The site on thioredoxin 1 from Nocardia mixes exposed carboxylates with prolines and small hydrophobic side chains. A binder has to cover the nonpolar patches while leaving the charged groups either solvated or paired. The binder here is a nanobody, numbered sequentially along its chain, and all replacements are made in it. Every structure and binding outcome below is computed, not measured.

Target sequence: MIHTLLSAEDFRQALANNAKVVVYCQVERDPECQDIKKELDHLAEEHADISFFALDLETVRDAVGQELDDRVEPPSYYLFLDGKRIDVAHGAAQNLTTALNAHF

Starting nanobody: DVQLQESGGGSVQAGGSLTLSCTASGLDVSSLRMGWYRQAPGKERELIATIVLDYYTKYKDSVQGRFIITRDNTGDNTKSTVTLQMNRLKPEDTAVYYCNTLRRSTNEETWGQGTRVTVSS

This is the structural model for those sequences.
């Protein structure tokens, strides 16, 4: 299951507590982002060694410009290893799969 | 399927303005990323402006401040219209302008037929 981050502090704790992290940056009211999240639930089951989180850009604004880029095009996937950002992917879930294969 | 209808375009003197319009029709079109690419003679097609829902816009640097993309998503989810207001036009803006949609969840794209814009010096 993908856990939802509700604050920038939750974001920082997710990075501190997990080696391999994916943060799915979405807009929850966007139907395209909702459809993608269903695919990500499945992908998370396939990658037990990776911690998957979701973040709503409209409600977790304090992460934008700090942990994330100043402007984030939803949907985006931020990949972290040992607390350091290693890649950003955008668009359909298959683009995340490509990035995961390249780094993990 | 998504269907696109483009309008606007034509010829204008440098410094003038034109408005392009693109209406997407189909299932759940209000959530599509929509925008314009353009292609000048002998050049590659380039992305110039995009809009996601009613809140996210992005512009190519060369048109930022001169072009404004807006979107009307009111009503049901079977039609969405984007408008590109092109101001302070330059001869370098002469191109065929293509409306584009992207369903981000599937990578499915739909392209318009293209609208010719000619800017005379």
């Amino acid at each position: 299951m993908i856990h939802t981050l509700l604050s920038a502090e939750d974001f920082r704790q997710a990075l501190a507590n997990n080696a391999k992290v994916v943060v799915y940056c979405q807009v929850e009211r966007d139907p395209e982002c909702q459809d993608i999240k269903k695919e990500l639930d499945h992908l998370a089951e396939e990658h037990a060694d990776i911690s998957f989180f979701a973040l709503d850009l409209e409600t977790v604004r304090d992460a934008v410009g700090q942990e994330l880029d100043d402007r984030v095009e939803p949907p985006s996937y931020y990949l972290f290893l040992d607390g350091k950002r290693i890649d950003v992917a955008h668009g359909a879930a298959q683009n995340l799969t490509t990035a995961l294969n390249a780094h993990f | 399927d998504v269907q696109l209808q483009e309008s606007g375009g034509g010829s204008v003197q440098a410094g003038g303005s034109l408005t392009l319009s693109c209406t997407a029709s189909g299932l759940d079109v209000s959530s599509l990323r929509m925008g314009w690419y353009r292609q000048a003679p002998g050049k590659e097609r380039e992305l110039i402006a995009t809009i996601v829902l009613d809140y996210y816009t992005k512009y190519k640097d060369s048109v930022q401040g001169r072009f404004i993309i807006t979107r009307d998503n009111t009503g049901d989810n079977t039609k969405s219209t984007v408008t590109l207001q092109m101001n302070r036009l330059k001869p370098e803006d002469t191109a065929v302008y293509y409306c584009n949609t992207l369903r981000r969840s599937t990578n499915e794209e739909t392209w318009g037929q293209g609208t010719r814009v000619t800017v005379s010096s």

The starting model places CDR1 near the target's Pro31, Glu32 and Glu73, CDR2 along Val27 to Asp30 and Arg71 to Pro74, and CDR3 around Glu32. Each variant is compared with its parent, the best design up to that point.

## Variant 1: position 56

Tyr56→Asp is a probable impairment of binding. The parent's tyrosine, in CDR2, rests against the target's Val72 and Glu73. Aspartate removes the ring and brings a negative charge toward that glutamate, either of which could hurt. The variant has no reliable docked model, so its own contacts are unknown.

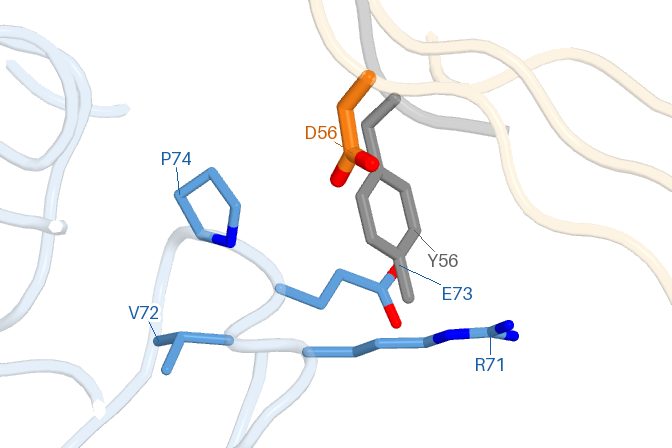
Tyr56→Asp beside the target's Arg71 to Pro74, with the old side chain gray, the new one orange and target residues blue. These views use one predicted model apiece and draw its polar contacts as dashes; only those that persist from model to model count as bonds in the text.

## Variant 2: position 32

Leu32→Tyr produces much looser predicted binding than the parent. This CDR1 leucine only grazes the target's Glu32, and the variant cannot be placed with confidence. So slight a contact does not explain the loss, although a bulkier ring might disturb the loop.

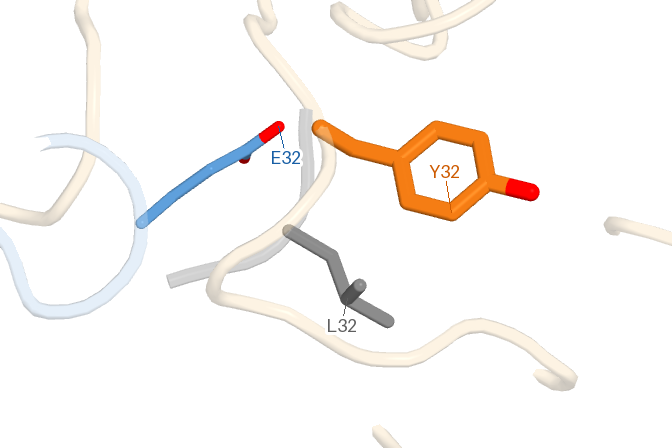
Leu32→Tyr near the target's Glu32.

## Variant 3: positions 53, 104 and 107

For Leu53→Thr + Arg104→Tyr + Asn107→Asp, the model expects binding to fall sharply. The parent's Arg104, in CDR3, forms a salt bridge with the target's Asp30, lies against Glu32 and Pro75, and hydrogen-bonds to the backbone of Pro74. Its own backbone bonds to Glu32 and Ala92. The binder's Leu53 leans on Asp30, while Asn107 just brushes the target's Ala92 and Asn95.

No dependable pose emerges. Losing the arginine's charge is a plausible cause, but the three replacements cannot be separated.

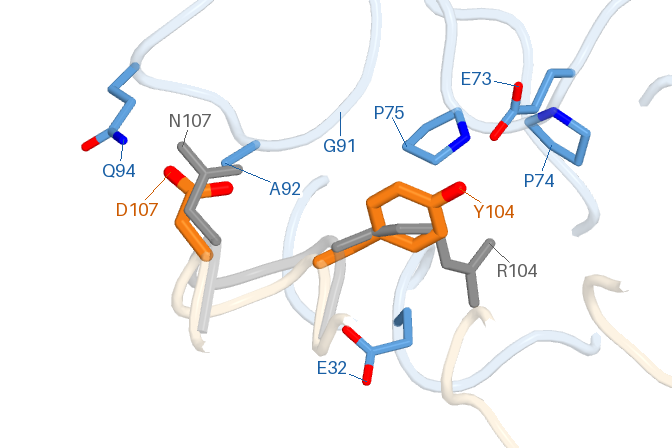
Arg104→Tyr + Asn107→Asp laid onto the parent's pose, near the target's Glu32, Pro74, Pro75 and Ala92.

## Variant 4: positions 103, 105 and 106

Consider Arg103→Lys + Ser105→Arg + Thr106→Met. Its predicted affinity is far below the parent's, and its docking is uncertain. In the parent's CDR3, Arg103 pairs with the target's Glu32, Ser105 hydrogen-bonds to that glutamate and touches Ile36, and Thr106 hardly reaches Ala92. Lysine keeps the positive charge, whereas arginine at 105 demands much more room than serine. Crowding is therefore one possible explanation.

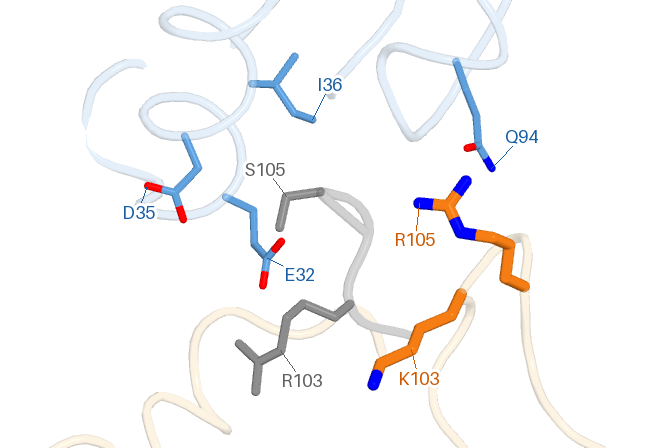
Arg103→Lys + Ser105→Arg overlaid on the parent's pose, beside the target's Glu32, Asp35 and Ile36.

## Variant 5: positions 52, 103 and 104

Val52→Gln + Arg103→Asn + Arg104→Trp appears highly detrimental to predicted binding. The parent's Val52 sits at the margin of the target's Asp30 and Glu73, while the two arginines form salt bridges with Glu32 and Asp30. Neither asparagine nor tryptophan can supply that charge, which may be why no convincing complex results.

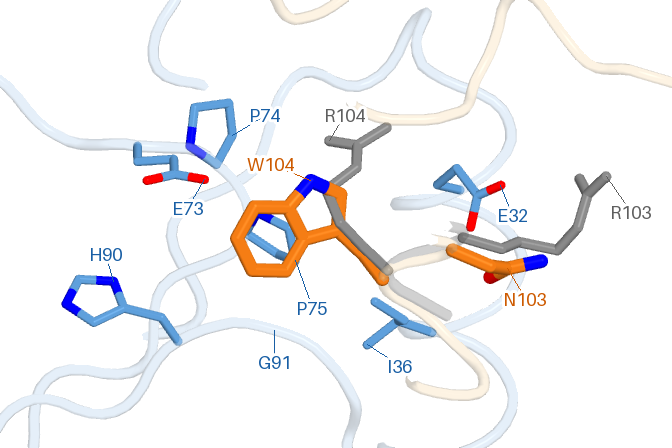
Arg103→Asn + Arg104→Trp set onto the parent's pose, near the target's Glu32, Ile36, Pro74 and Pro75.

## Variant 6: positions 31, 53 and 55

One would expect Ser31→His + Leu53→Ala + Tyr55→Asp to bind much more weakly than the parent. The binder's Ser31 touches the target's Pro31 and hydrogen-bonds to Glu32, Leu53 contacts Asp30, and Tyr55 covers Val27 and Pro74. The variant, whose placement is unresolved, strips nonpolar surface from CDR2 and adds a carboxylate near an acidic loop. Either could contribute, as could the larger histidine.

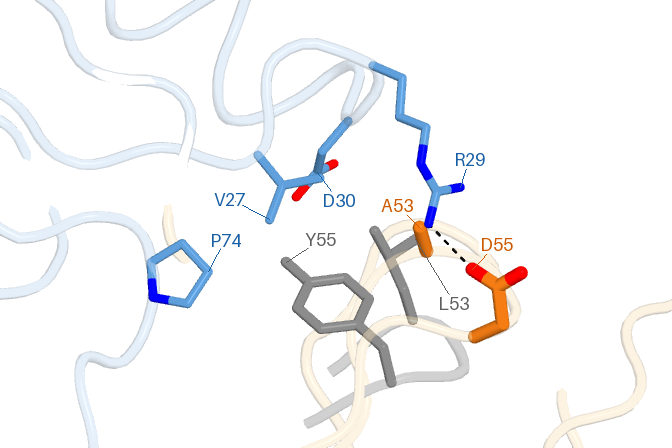
Leu53→Ala + Tyr55→Asp beside the target's Val27, Arg29, Asp30 and Pro74.

## Variant 7: positions 56, 103 and 105

Tyr56→Trp + Arg103→His + Ser105→Thr is a probable major impairment, with no trustworthy pose. Tryptophan enlarges the ring that lies on the target's Val72 and Glu73. Histidine, mostly neutral at physiological pH, is a poor substitute in the salt bridge to Glu32, and threonine adds a branch where serine meets Glu32 and Ile36. The result judges only the combination.

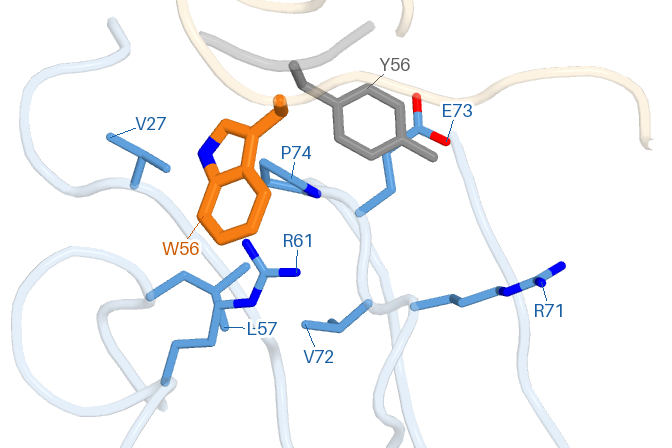
Tyr56→Trp among the target's Leu57, Arg61, Val72, Glu73 and Pro74.

## Variant 8: position 33

Arg33→Asn produces far looser binding in the prediction, and the docking becomes unreliable. The parent's CDR1 arginine forms a salt bridge with the target's Glu73, which a short, neutral asparagine cannot reproduce. This parent seems to depend on that arginine, though another arrangement of the loops need not.

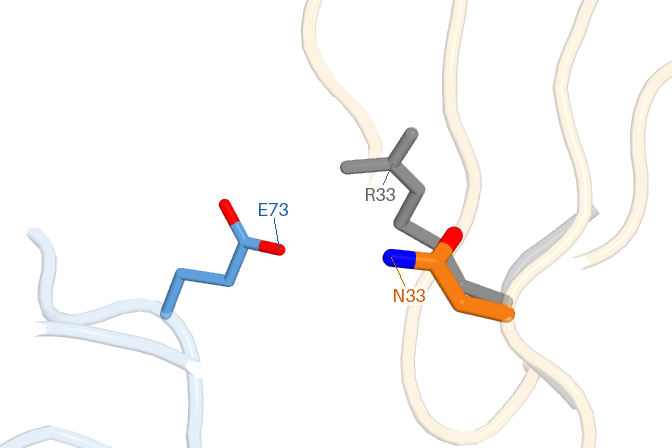
Arg33→Asn superimposed on the parent's pose, opposite the target's Glu73.

## Variant 9: position 104

For Arg104→Gln, the model expects binding to drop steeply and finds no secure placement. Glutamine can still donate hydrogen bonds, but it lacks the charge that pairs with the target's Asp30 and has less reach toward the Pro74 backbone. This replacement stands alone, so it suggests that polarity is not enough here.

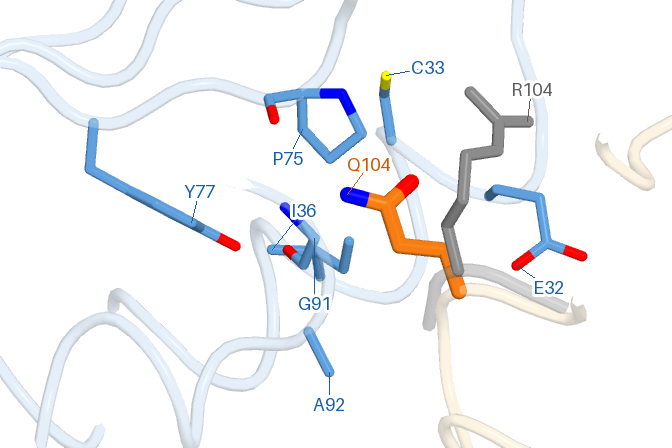
Arg104→Gln laid onto the parent's pose, near the target's Glu32, Cys33, Pro75 and Ala92.

## Variant 10: position 31

Consider Ser31→Ala. Relative to the parent, predicted affinity is raised. Serine touches the target's Pro31 and hydrogen-bonds to Glu32, while alanine gives up the bond and nestles against both residues. An exposed hydrogen bond often gains little over bonding to water, so a methyl group may suit this spot better.

The neighbors also adjust: the binder's Arg104 now pairs with the target's Glu32 as well as Asp30, and Tyr55 hydrogen-bonds to Asp30. Ala31 is carried forward, and this variant becomes the parent.

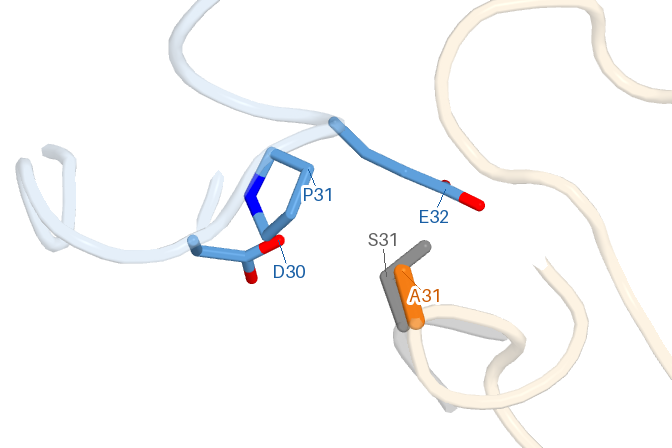
Ser31→Ala beside the target's Asp30, Pro31 and Glu32.

## Variant 11: positions 33, 55 and 104

Arg33→Gly + Tyr55→Asp + Arg104→Asn appears severely detrimental in the model, which cannot settle on a pose. The variant removes the arginines that pair with the target's Glu73, Asp30 and Glu32. It also swaps the ring on Val27 and Pro74 for a carboxylate near Asp30. All three make the binder more negative, which probably suits this acidic surface poorly.

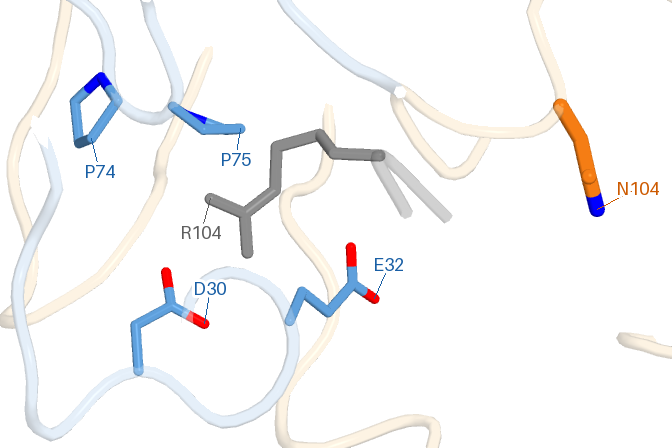
Arg104→Asn overlaid on the parent's pose, near the target's Asp30, Glu32, Pro74 and Pro75.

## Variant 12: positions 56, 57 and 105

One would expect Tyr56→Glu + Thr57→Gly + Ser105→Glu to bind far more weakly than the parent. The binder's Tyr56 lies on the target's Glu73 and Pro74, the backbone of Thr57 bonds to Arg71, and Ser105 sits against Glu32 and Ile36. The variant's contacts are undetermined, but each new glutamate would face a target glutamate, making repulsion likely. Glycine may also loosen CDR2.

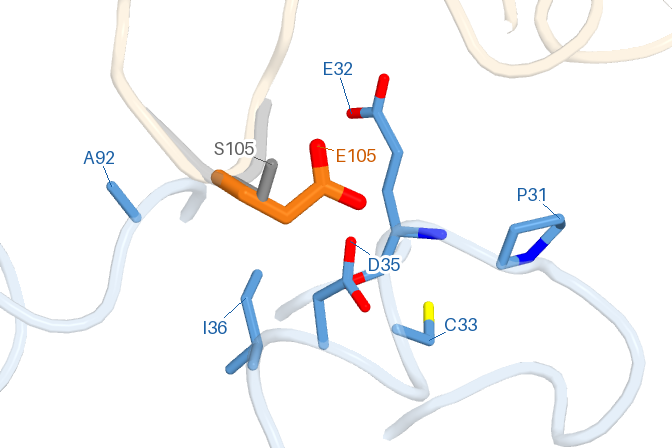
Ser105→Glu set onto the parent's pose, beside the target's Glu32, Asp35 and Ile36.

## Variant 13: positions 56, 102 and 103

Tyr56→Trp + Leu102→Phe + Arg103→Lys is a probable major improvement. Where tyrosine touches the target's Glu73 and Pro74, tryptophan also reaches Leu57, Arg61 and Val72. The binder's Leu102 only skims Glu32, whereas phenylalanine lies on the target's Gly91, where the lack of a side chain lets a ring approach closely. Lys103 keeps the salt bridge to Glu32 and also rests against it.

The interface shifts more widely. The binder's Val52 meets the target's Pro74, Tyr55 hydrogen-bonds to Glu58, and the binder's Lys58 bonds to the Asp70 backbone. Ala31 leaves the target's Pro31, and the binder's Arg33 and Asp54 lose their salt bridges to Glu73 and Arg29, so those pairs seem dispensable in this pose.

Broader aromatic packing plausibly drives the gain, but no replacement is isolated. Trp56 and Lys103 each appeared earlier in a losing combination, so context matters. All three are carried into the new parent.

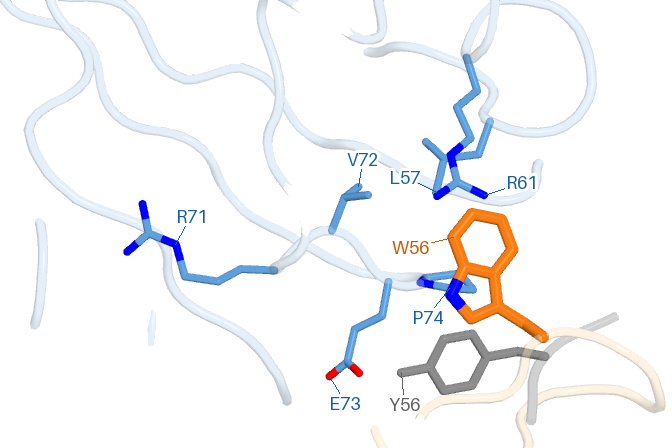
Tyr56→Trp against the target's Leu57, Arg61, Val72, Glu73 and Pro74.

## Variant 14: positions 55, 105 and 107

Tyr55→Lys + Ser105→Thr + Asn107→Asp produces much looser computed binding and an uncertain complex. In this parent, Tyr55 bonds to and lies against the target's Glu58, Ser105 bonds to Glu32, and Asn107 bonds to Asn95 and the Ala92 backbone. Lysine could pair with Glu58 but lacks the ring, threonine may crowd Ile36, and aspartate loses the amide's hydrogen-bond donor. Any of these could be responsible.

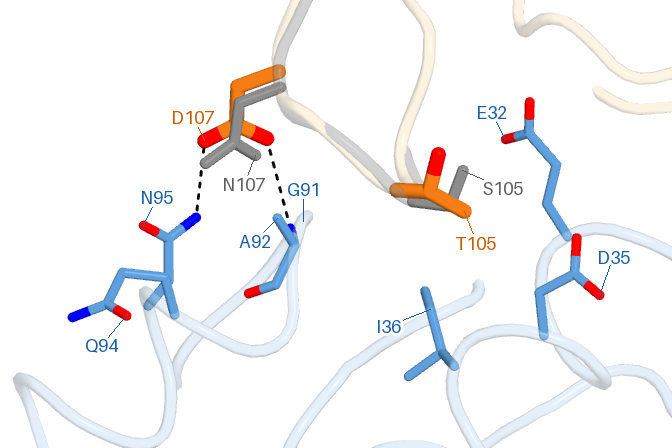
Ser105→Thr + Asn107→Asp near the target's Glu32, Ile36, Ala92 and Asn95.

## Variant 15: position 104

For Arg104→Leu, the model expects binding to fall heavily, with no credible docking. Leucine might preserve some packing on the target's Pro75, but it offers nothing to Asp30 or the Pro74 carbonyl. Together with the glutamine result, this points to a need for length and positive charge.

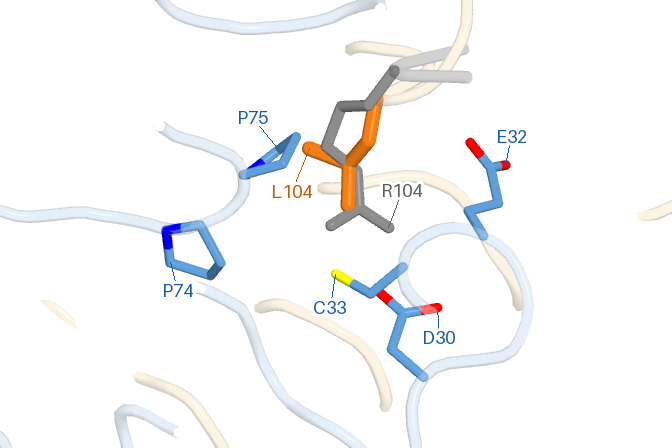
Arg104→Leu among the target's Asp30, Glu32, Pro74 and Pro75.

## Variant 16: positions 103, 105 and 107

Consider Lys103→Arg + Ser105→Arg + Asn107→Gly. Predicted affinity is greatly lowered, and the pose is left in doubt. Arginine at 103 pairs with the target's Glu32 in earlier parents, making it the least obvious suspect. Arginine at 105 may not fit beside Ile36, and glycine forfeits the amide that meets Ala92 and Asn95. Added positive charge is evidently no guarantee, even on an acidic site.

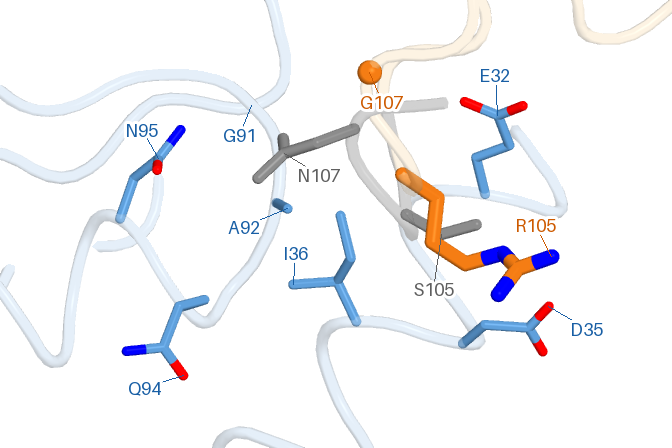
Ser105→Arg + Asn107→Gly near the target's Glu32, Asp35, Ile36, Ala92 and Asn95.

## Variant 17: position 31

Ala31→Gly appears strongly detrimental to modelled binding and yields no firm pose. The parent's alanine now makes only glancing contact with the target's Glu32, so the contacts do not account for the loss. Glycine's flexibility may unsettle CDR1.

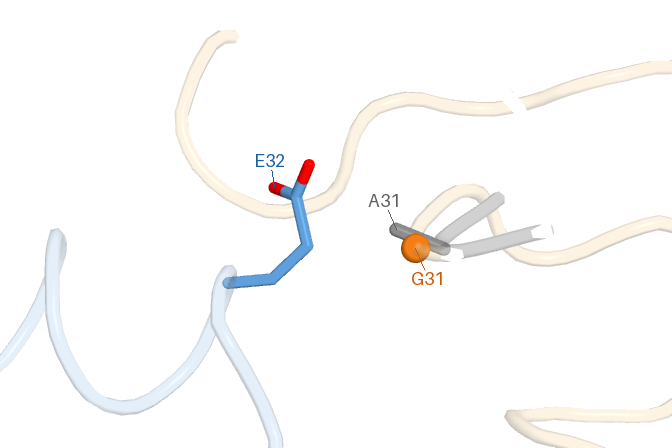
Ala31→Gly near the target's Glu32.

## Variant 18: positions 52, 58 and 104

One would expect Val52→Ile + Lys58→Asn + Arg104→Trp to bind much less tightly than the parent. The binder's Val52 contacts the target's Pro74, and its Lys58 bonds to the backbone of Asp70 and Val72, which asparagine may be too short to reach. Tryptophan cannot keep the salt bridge to Asp30. With no reliable pose the effects are inseparable, though the loss matches every other replacement of Arg104.

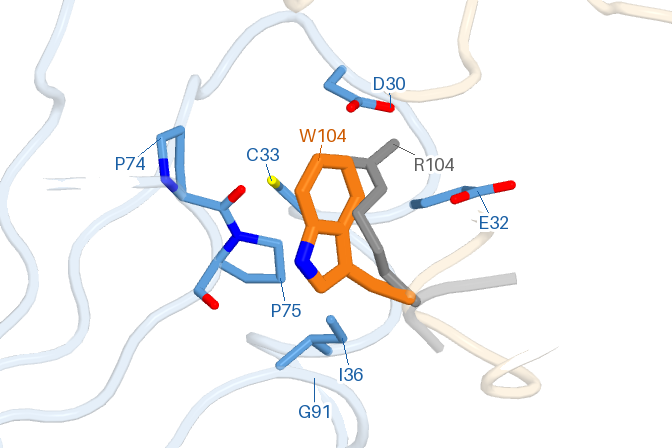
Arg104→Trp among the target's Asp30, Glu32, Ile36, Pro74 and Pro75.

## The resulting design

The best design overall is variant 13, which carries Ser31→Ala + Tyr56→Trp + Leu102→Phe + Arg103→Lys. Its interface is modelled with confidence, and it is predicted to bind far better than the starting nanobody.

Final sequence: DVQLQESGGGSVQAGGSLTLSCTASGLDVSALRMGWYRQAPGKERELIATIVLDYWTKYKDSVQGRFIITRDNTGDNTKSTVTLQMNRLKPEDTAVYYCNTFKRSTNEETWGQGTRVTVSS

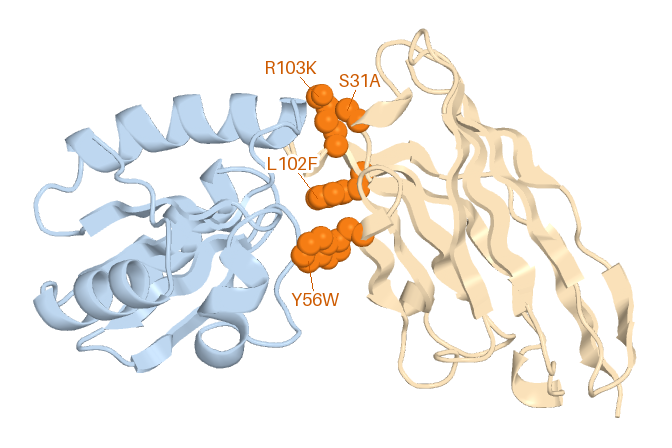
The final complex, with the target pale blue, the binder pale orange and side chains that differ from the start as orange spheres.

The predictions favor a CDR3 built around the target's Asp30 and Glu32. Arginine at binder position 104 has the clearest support, since both the polar and the hydrophobic single replacements fare badly. The best model flanks it with lysine at 103 and a small serine at 105, both bonding to Glu32. It also uses phenylalanine at 102 over Gly91, and asparagine at 107 against Ala92 and Asn95. These four preferences rest only on combined replacements.

In CDR2, the predictions favor a large aromatic at 56, facing the target's Leu57, Arg61 and Val72 to Pro74. The binder's Val52, Leu53 and Tyr55 add packing, and its Lys58 reaches the target's backbone. In CDR1, they favor alanine at 31 over serine or glycine, and leucine at 32 over tyrosine.

The predictions disfavor new carboxylates facing this site, loss of the charge at 104 and, less certainly, anything larger than serine at 105. Residues with little direct contact can still matter, so they should not be assumed free to change.